Binder mutations against an acetyltransferase from Actinomycetes

Target sequence: MSIPERTAENGYEGRRFTSGDVPAGVESPTATYRQDGDLLWGEFAGGHARRGALTGVCAPDGTLDFAYCMVLDTGEIVSGRCHSTPETLADGRVRLHEEWERYGEHAATGVSLLEELPTATATATTATENEHEHEDEDRT

Starting minibinder: SEKEELERLLRELKKHADDPEARELIRAAEEMIEYMRRNGPPGIIQMPVYMEIRYKSIEYLRRQQ

This is the structural model for those sequences.
Amino acid sequence: MSIPERTAENGYEGRRFTSGDVPAGVESPTATYRQDGDLLWGEFAGGHARRGALTGVCAPDGTLDFAYCMVLDTGEIVSGRCHSTPETLADGRVRLHEEWERYGEHAATGVSLLEELPTATATATTATENEHEHEDEDRT
Amino acid sequence: SEKEELERLLRELKKHADDPEARELIRAAEEMIEYMRRNGPPGIIQMPVYMEIRYKSIEYLRRQQ
């Protein structure tokens, strides 16, 4: 349900996300999230997204509220806002439950899922300063 | 709608189901159509995914004519 206390403080910094339910073999945009305290921002690109960006805030419980915009290969500009609720997966990756609103000519609301991309070291044990905790998300 | 357009393209793709390239596009389109059935319009980063599937499908079909 919630993210670890350490992760909530700056837990999105450097983490990468993509759609949790896109077809295999289709390029989906990848987003990189950055964080400094309660400030959250990020960039995304890929597939037919030439460039996208988001900026907003991260609450103490790890929920996010942000505005986003992107330019598609067609030149169309899409913008909106989003509320994201984190879920920690069994392997330590984060899934984001997005409640989004798209503005403008194609206005809509909806829900979607993002999932953190796996890394080469995601399953490996890593040493941390908090070795005595039985919870060790960054080790593997 | 995005779903209706992709359903139209899927019907045309299925005429070429013996071609491995078309089979990959058919799978992608069916998955995206199912996504839209469950979730409605494409979300933030699903919109470019829809566009990629649509673009590749249109280009594939153009090459078949």

All structures and effects on binding described here are computed, not measured.

1. The binder takes three mutations: lysine 3 to leucine, isoleucine 44 to proline and tyrosine 55 to asparagine. Lys3 has no stable contact, Ile44 in helix 3 sits among target Phe44, Phe66, Tyr68, Cys82 and Trp100, and Tyr55 meets target His48. Predicted affinity is lower, so the start remains the parent sequence, the best design so far. Pro44 keeps only Tyr68 and Trp100, and neighbouring binder Ile45 also loses contacts, suggesting a less well filled pocket.

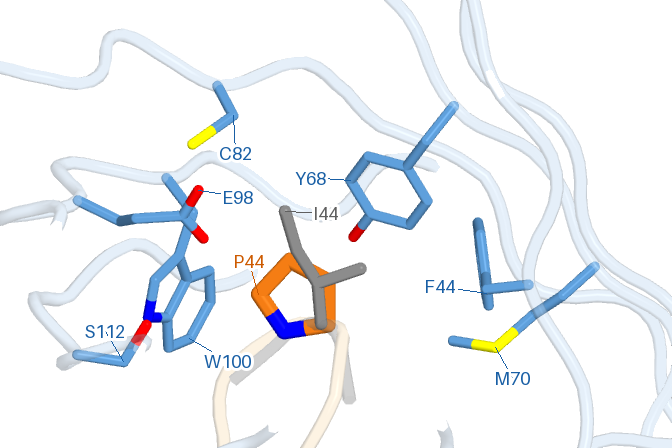
Isoleucine 44 to proline near target Tyr68 and Trp100, with the old side chain gray, the new orange and target residues blue. In every panel, a dashed line is a polar contact in that particular model; the text follows the consensus of the predictions, so the two can differ.

2. Next come arginine 27 to glutamate, isoleucine 44 to serine and glutamine 46 to glutamate. Arg27 grazes target Ala24, Ile44 fills the aromatic pocket, and Gln46 hydrogen-bonds to target Ser19 and the Leu113 backbone. The modelled interface deteriorates sharply. No reliable pose emerges; serine may underfill the pocket, and glutamate lacks glutamine's hydrogen-bond donor.

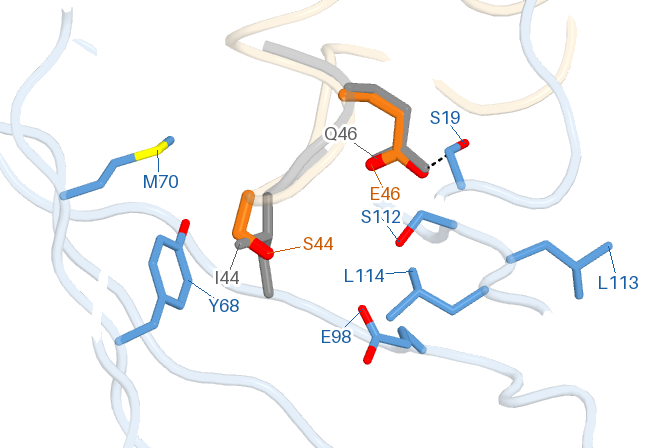
Isoleucine 44 to serine and glutamine 46 to glutamate, near target Ser19 and Tyr68.

3. This round changes alanine 28 to glutamate, glycine 43 to glutamine and isoleucine 45 to methionine. Ala28 brushes target Pro23 and Val26, loop residue Gly43 skims target Trp100, and Ile45 contacts target Thr18, Ser19, Pro29, Phe44 and Leu114. The set is predicted to diminish binding. Placement is uncertain, perhaps because the loop needs glycine's flexibility.

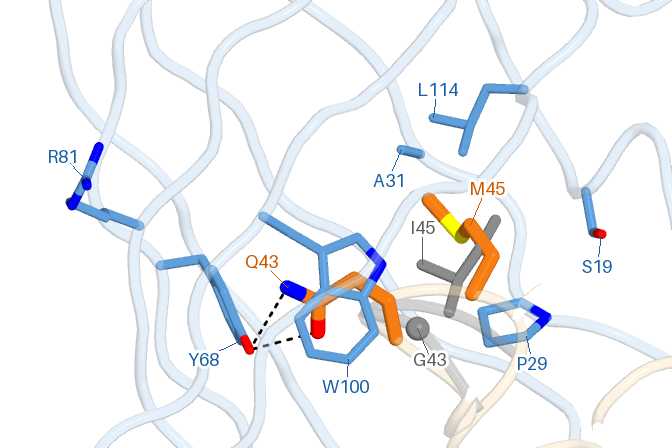
Isoleucine 45 to methionine and glycine 43 to glutamine, near target Pro29 and Trp100.

4. The mutations are asparagine 39 to glutamate, isoleucine 44 to tryptophan and proline 48 to serine. Asn39 grazes target Asp21 and Val111, Ile44 occupies the pocket, and Pro48 rests against target Pro29, His48, Ala49 and Met70. Predicted affinity is lower. The binder has no dependable pose; tryptophan may be too bulky, and serine gives up nonpolar surface.

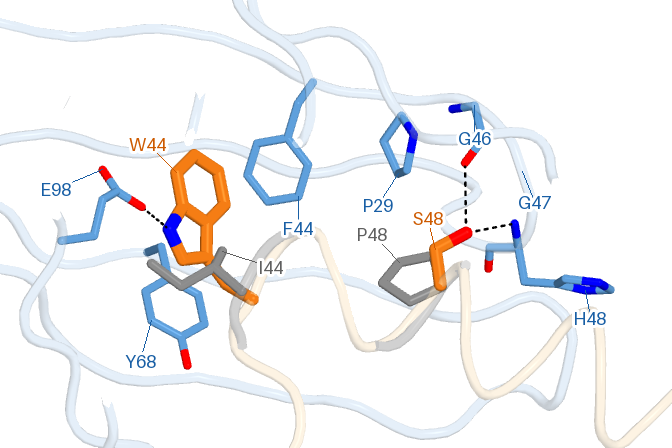
Isoleucine 44 to tryptophan and proline 48 to serine, near target His48 and Tyr68.

5. Consider arginine 27 to methionine, proline 41 to arginine and glutamate 52 to leucine. Arg27 is peripheral, loop residue Pro41 touches target Ala108, and Glu52 meets target His48 near the like-charged Glu27. The modelled interface deteriorates greatly. No trustworthy contacts are available, but losing proline could loosen the loop before helix 3.

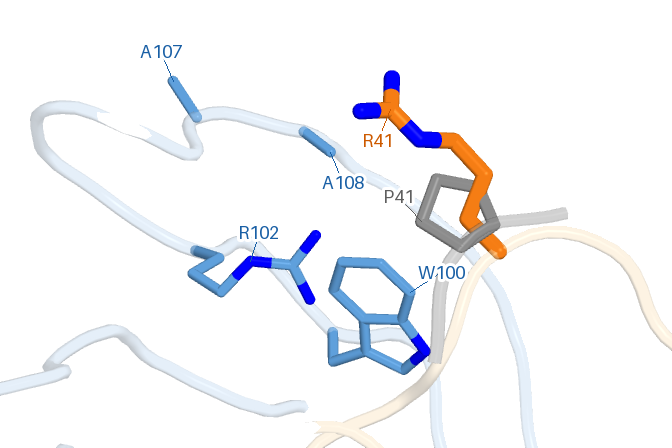
Proline 41 to arginine, near target Trp100 and Ala108.

6. Three neighbours change: isoleucine 44 to arginine, isoleucine 45 to leucine and glutamine 46 to tyrosine. The originals span the target's aromatic pocket and Ser19. Predicted affinity is about the same, and the parent sequence stays. Arg44 lies along the pocket's rings, hydrogen-bonds to target Tyr33 and forms a salt bridge with target Glu98, which may offset burying its charge. Leu45 packs much as before, while Tyr46 bonds to the target backbone at Gly20, Asp21 and Leu113.

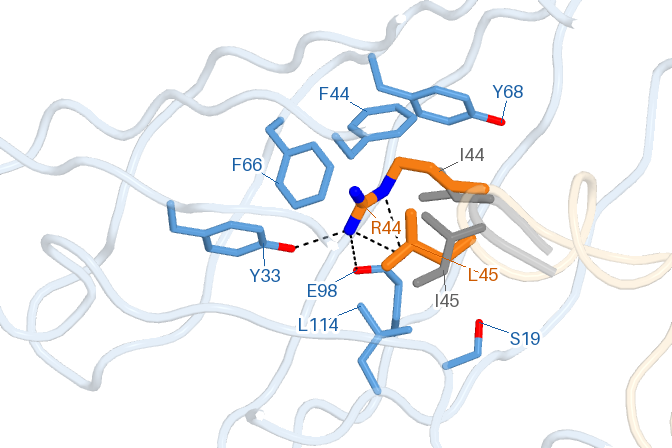
Isoleucine 44 to arginine and isoleucine 45 to leucine, near target Tyr33, Phe44 and Glu98.

7. This round combines isoleucine 44 to valine, proline 48 to tryptophan and glutamate 52 to leucine. Ile44 sits in the pocket, while Pro48 and Glu52 share target His48. The combination is predicted to diminish binding. Docking is unresolved, possibly because tryptophan cannot fit proline's compact site.

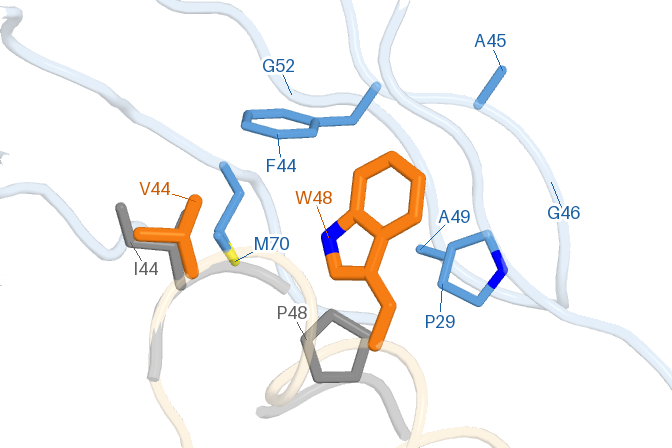
Proline 48 to tryptophan and isoleucine 44 to valine, near target Phe44 and Met70.

8. Around the binder's loop come asparagine 39 to leucine, proline 41 to tyrosine and glycine 43 to valine. The originals lie by target Asp21, Ala108 and Trp100, respectively. Predicted affinity is much lower. No convincing pose results; proline and glycine may set a turn that their replacements cannot hold.

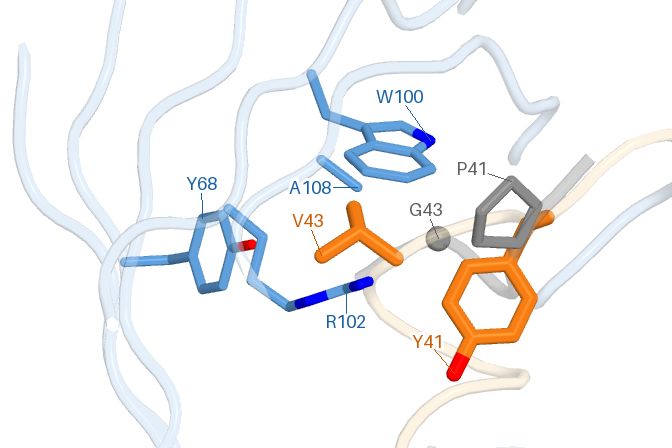
Proline 41 to tyrosine and glycine 43 to valine, near target Trp100 and Ala108.

9. Next are glutamate 2 to leucine, alanine 28 to serine and arginine 38 to leucine. The originals only skim the target, near Arg102, Pro23 and Asp21, respectively. The modelled interface deteriorates. The pose becomes uncertain, which such light contacts do not explain.

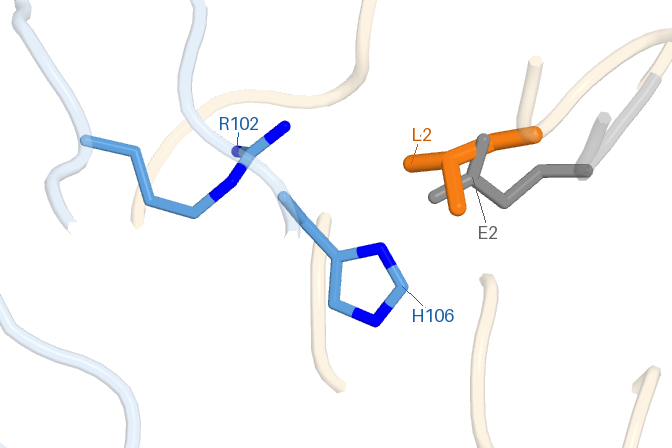
Glutamate 2 to leucine, near target Arg102 and His106.

10. The mutations are alanine 28 to phenylalanine, glutamine 46 to leucine and methionine 47 to glutamate. Ala28 lies near target Pro23, Gln46 bonds to target Ser19, and Met47 leans on target Met70. They are predicted to diminish binding severely. No pose is dependable; leucine cannot make glutamine's hydrogen bonds, and glutamate probably brings charge against a nonpolar surface.

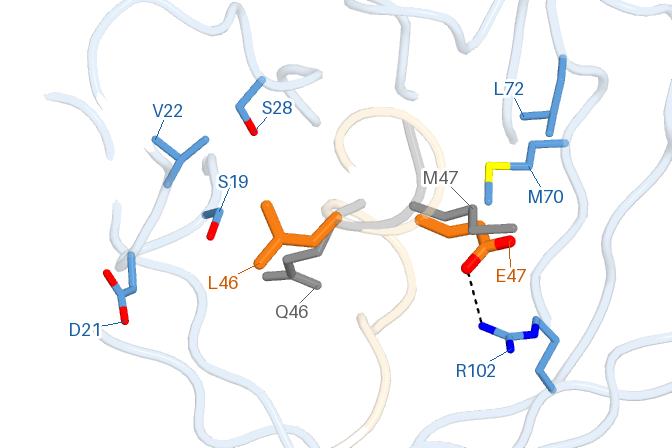
Glutamine 46 to leucine and methionine 47 to glutamate, near target Ser19 and Met70.

11. Now take tyrosine 35 to phenylalanine, glutamate 52 to glutamine and lysine 56 to leucine. Tyr35 touches target Asp21, Glu52 touches target His48, and Lys56 has no lasting partner. Predicted affinity is lower. Phe35 adds target Val22 and Pro23, Gln52 keeps His48, and binder Glu31 loses its hydrogen bond to the target's Ala24 backbone. These shifts offer no clear cause.

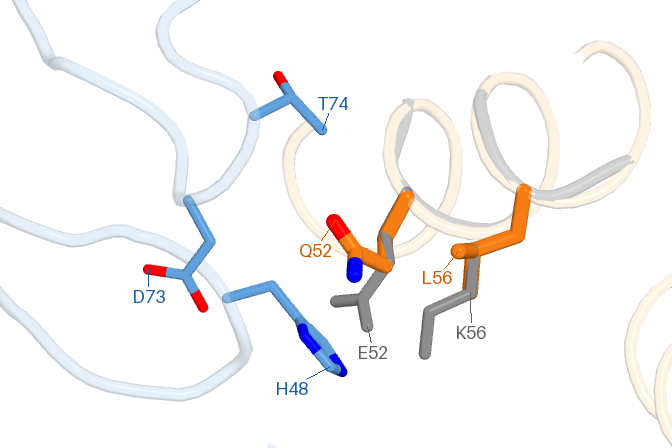
Glutamate 52 to glutamine and lysine 56 to leucine, near target His48 and Asp73, with the old binder overlaid on the new pose.

12. This round makes alanine 28 to valine, isoleucine 44 to valine and methionine 51 to leucine. Ala28 brushes target Pro23 and Val26, Ile44 fills the pocket, and Met51 meets target His48. Predicted affinity is essentially unchanged, so the parent sequence stays. Val44 retains only target Phe44 and Tyr68, but Val28 packs more closely and Leu51 adds target Leu72, so gains and losses may cancel.

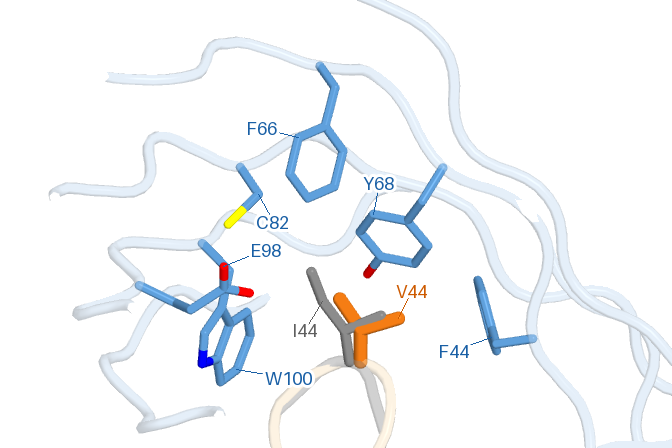
Isoleucine 44 to valine, near target Phe44, Tyr68 and Trp100.

13. Next come proline 42 to isoleucine, glutamine 46 to leucine and methionine 51 to tyrosine. The Pro42 backbone bonds to target Arg102, Gln46 bonds to target Ser19, and Met51 touches target His48. The modelled interface deteriorates markedly. Placement is unreliable; an altered loop and lost hydrogen bonds are both plausible causes.

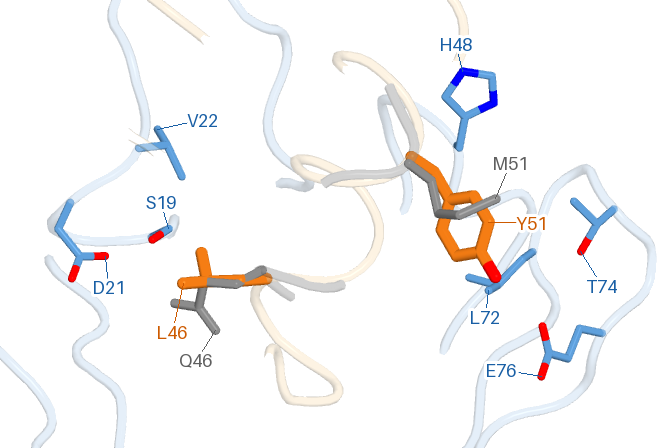
Methionine 51 to tyrosine and glutamine 46 to leucine, overlaid on the earlier pose near target Ser19 and His48.

14. Helix 3 receives glutamine 46 to lysine, valine 49 to leucine and methionine 51 to glutamine. Gln46 and Met51 contact target Ser19 and His48, while Val49 sits against target Val22 and Ser28. Predicted affinity is lower. The binder finds no clear pose; lysine may not reproduce glutamine's bonding, and leucine may crowd valine's site.

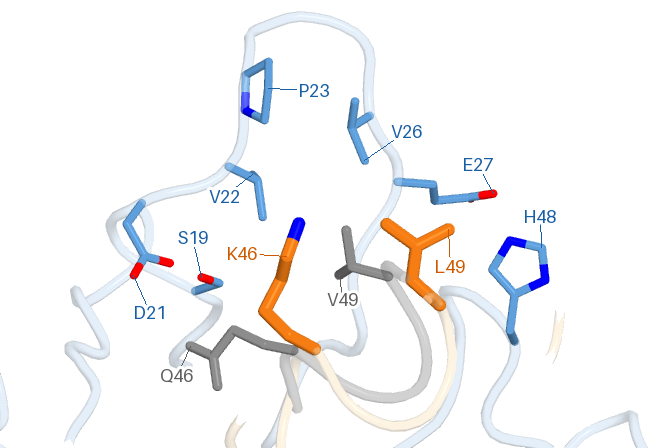
Glutamine 46 to lysine and valine 49 to leucine, near target Ser19 and Val22.

15. The mutations are glutamate 7 to leucine, methionine 47 to phenylalanine and tyrosine 55 to asparagine. Glu7 has no stable contact, Met47 touches target Met70, and Tyr55 touches target His48. The modelled interface improves, and this variant becomes the parent sequence. Phe47 keeps Met70 and reaches target Val78, Arg102 and His106, while Asn55 hydrogen-bonds to target Glu76. The ring's broader coverage probably helps, though no mutation is isolated.

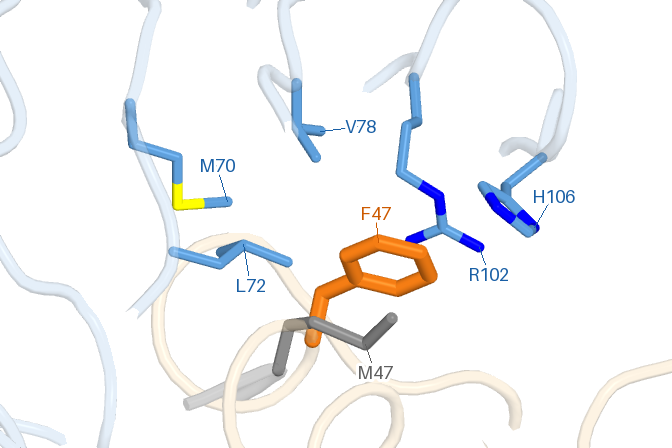
Methionine 47 to phenylalanine, near target Met70, Val78, Arg102 and His106.

16. Consider isoleucine 44 to proline, isoleucine 45 to phenylalanine and glutamate 52 to lysine. The isoleucines occupy adjoining hydrophobic sites, and Glu52 meets target His48 near Asp73. Predicted affinity holds about level, and the parent sequence is kept. Pro44 again touches only target Tyr68 and Trp100, but Phe45 reaches target Ala31 and Phe44, perhaps compensating.

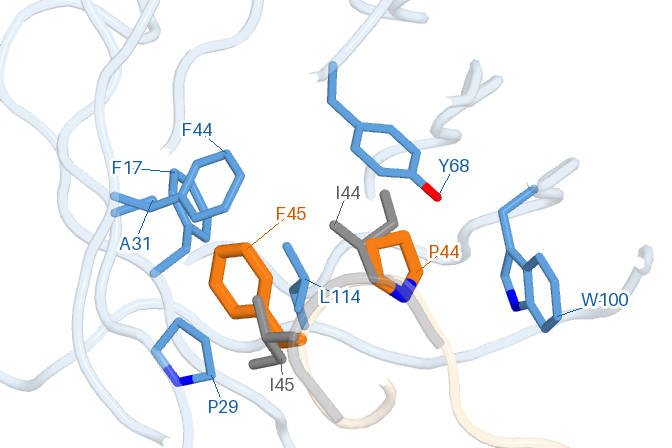
Isoleucine 45 to phenylalanine and isoleucine 44 to proline, near target Ala31, Phe44 and Tyr68.

17. This round changes glutamate 2 to phenylalanine, glycine 43 to isoleucine and asparagine 55 to leucine. In the parent sequence, Glu2 forms a salt bridge with target Arg102, Gly43 skims target Trp100 and Arg102, and Asn55 bonds to target Glu76. Predicted affinity is far lower. No reliable pose remains, plausibly because two polar links and the loop's glycine go together.

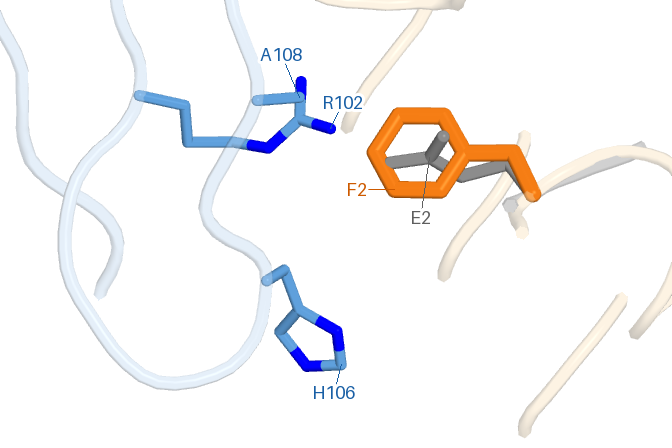
Glutamate 2 to phenylalanine, overlaid on the earlier pose near target Arg102 and His106.

18. Next are glutamate 31 to phenylalanine, isoleucine 45 to leucine and glutamate 52 to leucine. Glu31 in helix 2 grazes target Pro23, Ala24 and Val26, Ile45 lies by target Pro29 and Leu114, and Glu52 sits near target His48 and Asp73. The set is predicted to boost binding strongly and is carried forward. Phe31 covers target Asp21, Val22 and Pro23, Leu45 regains target Phe44, and Leu52 contacts target Val26 and His48. Added nonpolar contact and less charge repulsion may both contribute.

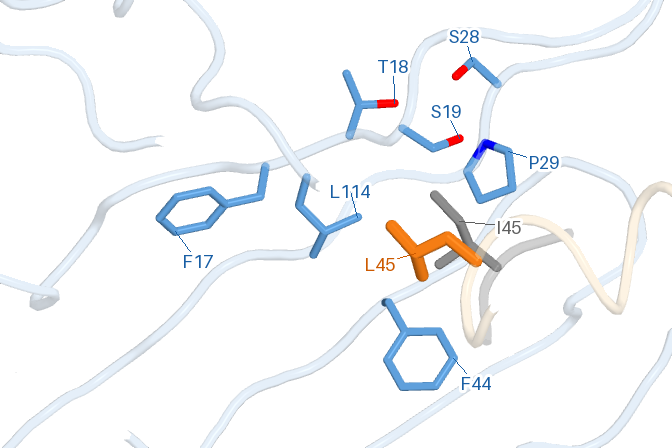
Isoleucine 45 to leucine, near target Thr18, Pro29, Phe44 and Leu114.

19. The mutations are glutamate 2 to tyrosine, phenylalanine 47 to leucine and isoleucine 53 to lysine. Glu2 pairs with target Arg102, Phe47 contacts target Val78, Arg102 and His106, and Ile53 touches target Pro23. The modelled interface deteriorates steeply. Tyr2 meets Arg102 without a salt bridge, Leu47 reaches only target Met70 and Val78, and Lys53 merely grazes target Val26. Losses around both Arg102 and Pro23 probably add up.

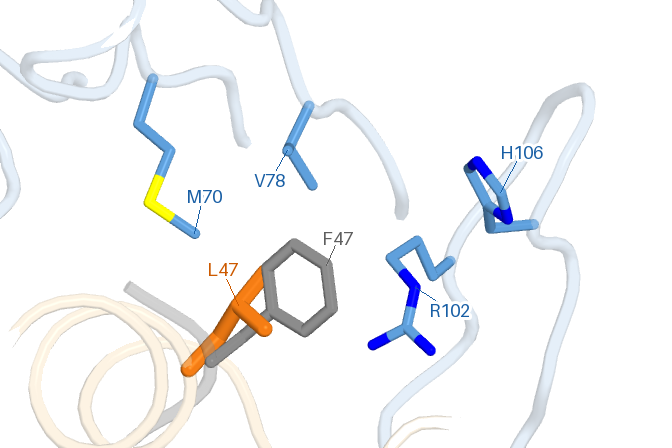
Phenylalanine 47 to leucine, near target Met70, Val78, Arg102 and His106.

The best design comes from round 18 and includes the round 15 mutations, with predicted affinity far higher than the start: SEKEELLRLLRELKKHADDPEARELIRAAEFMIEYMRRNGPPGILQFPVYMLIRNKSIEYLRRQQ

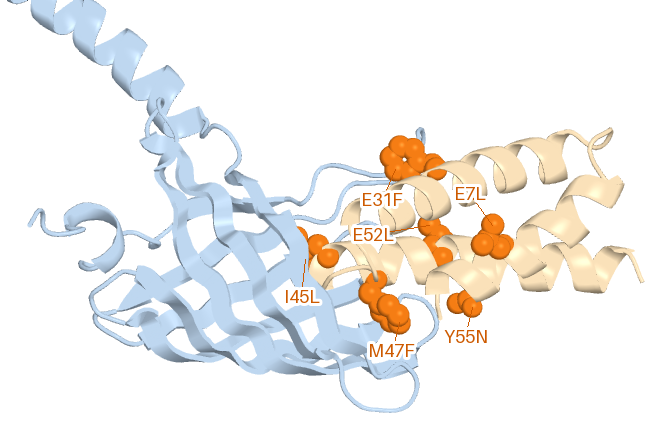
The final complex, with the target pale blue, the binder pale orange and side chains that differ from the start as orange spheres.

The predictions favor an interface carried by binder helix 3. Ile44 fills the target's aromatic pocket, although arginine, valine and proline are tolerated in some combinations. Beside it, they favor nonpolar Leu45, a hydrogen-bonding side chain at 46, an aromatic ring at 47, and compact Pro48 and Val49. Binder Phe31, Leu52 and Ile53 supply nonpolar cover for the target loop from Asp21 to Val26, and binder Glu2 pairs with target Arg102.

They disfavor replacing binder Pro41, Pro42 or Gly43, putting leucine or a charge at 46, and placing glutamate or leucine at 47. Because every round changes three residues, each of these preferences remains an inference.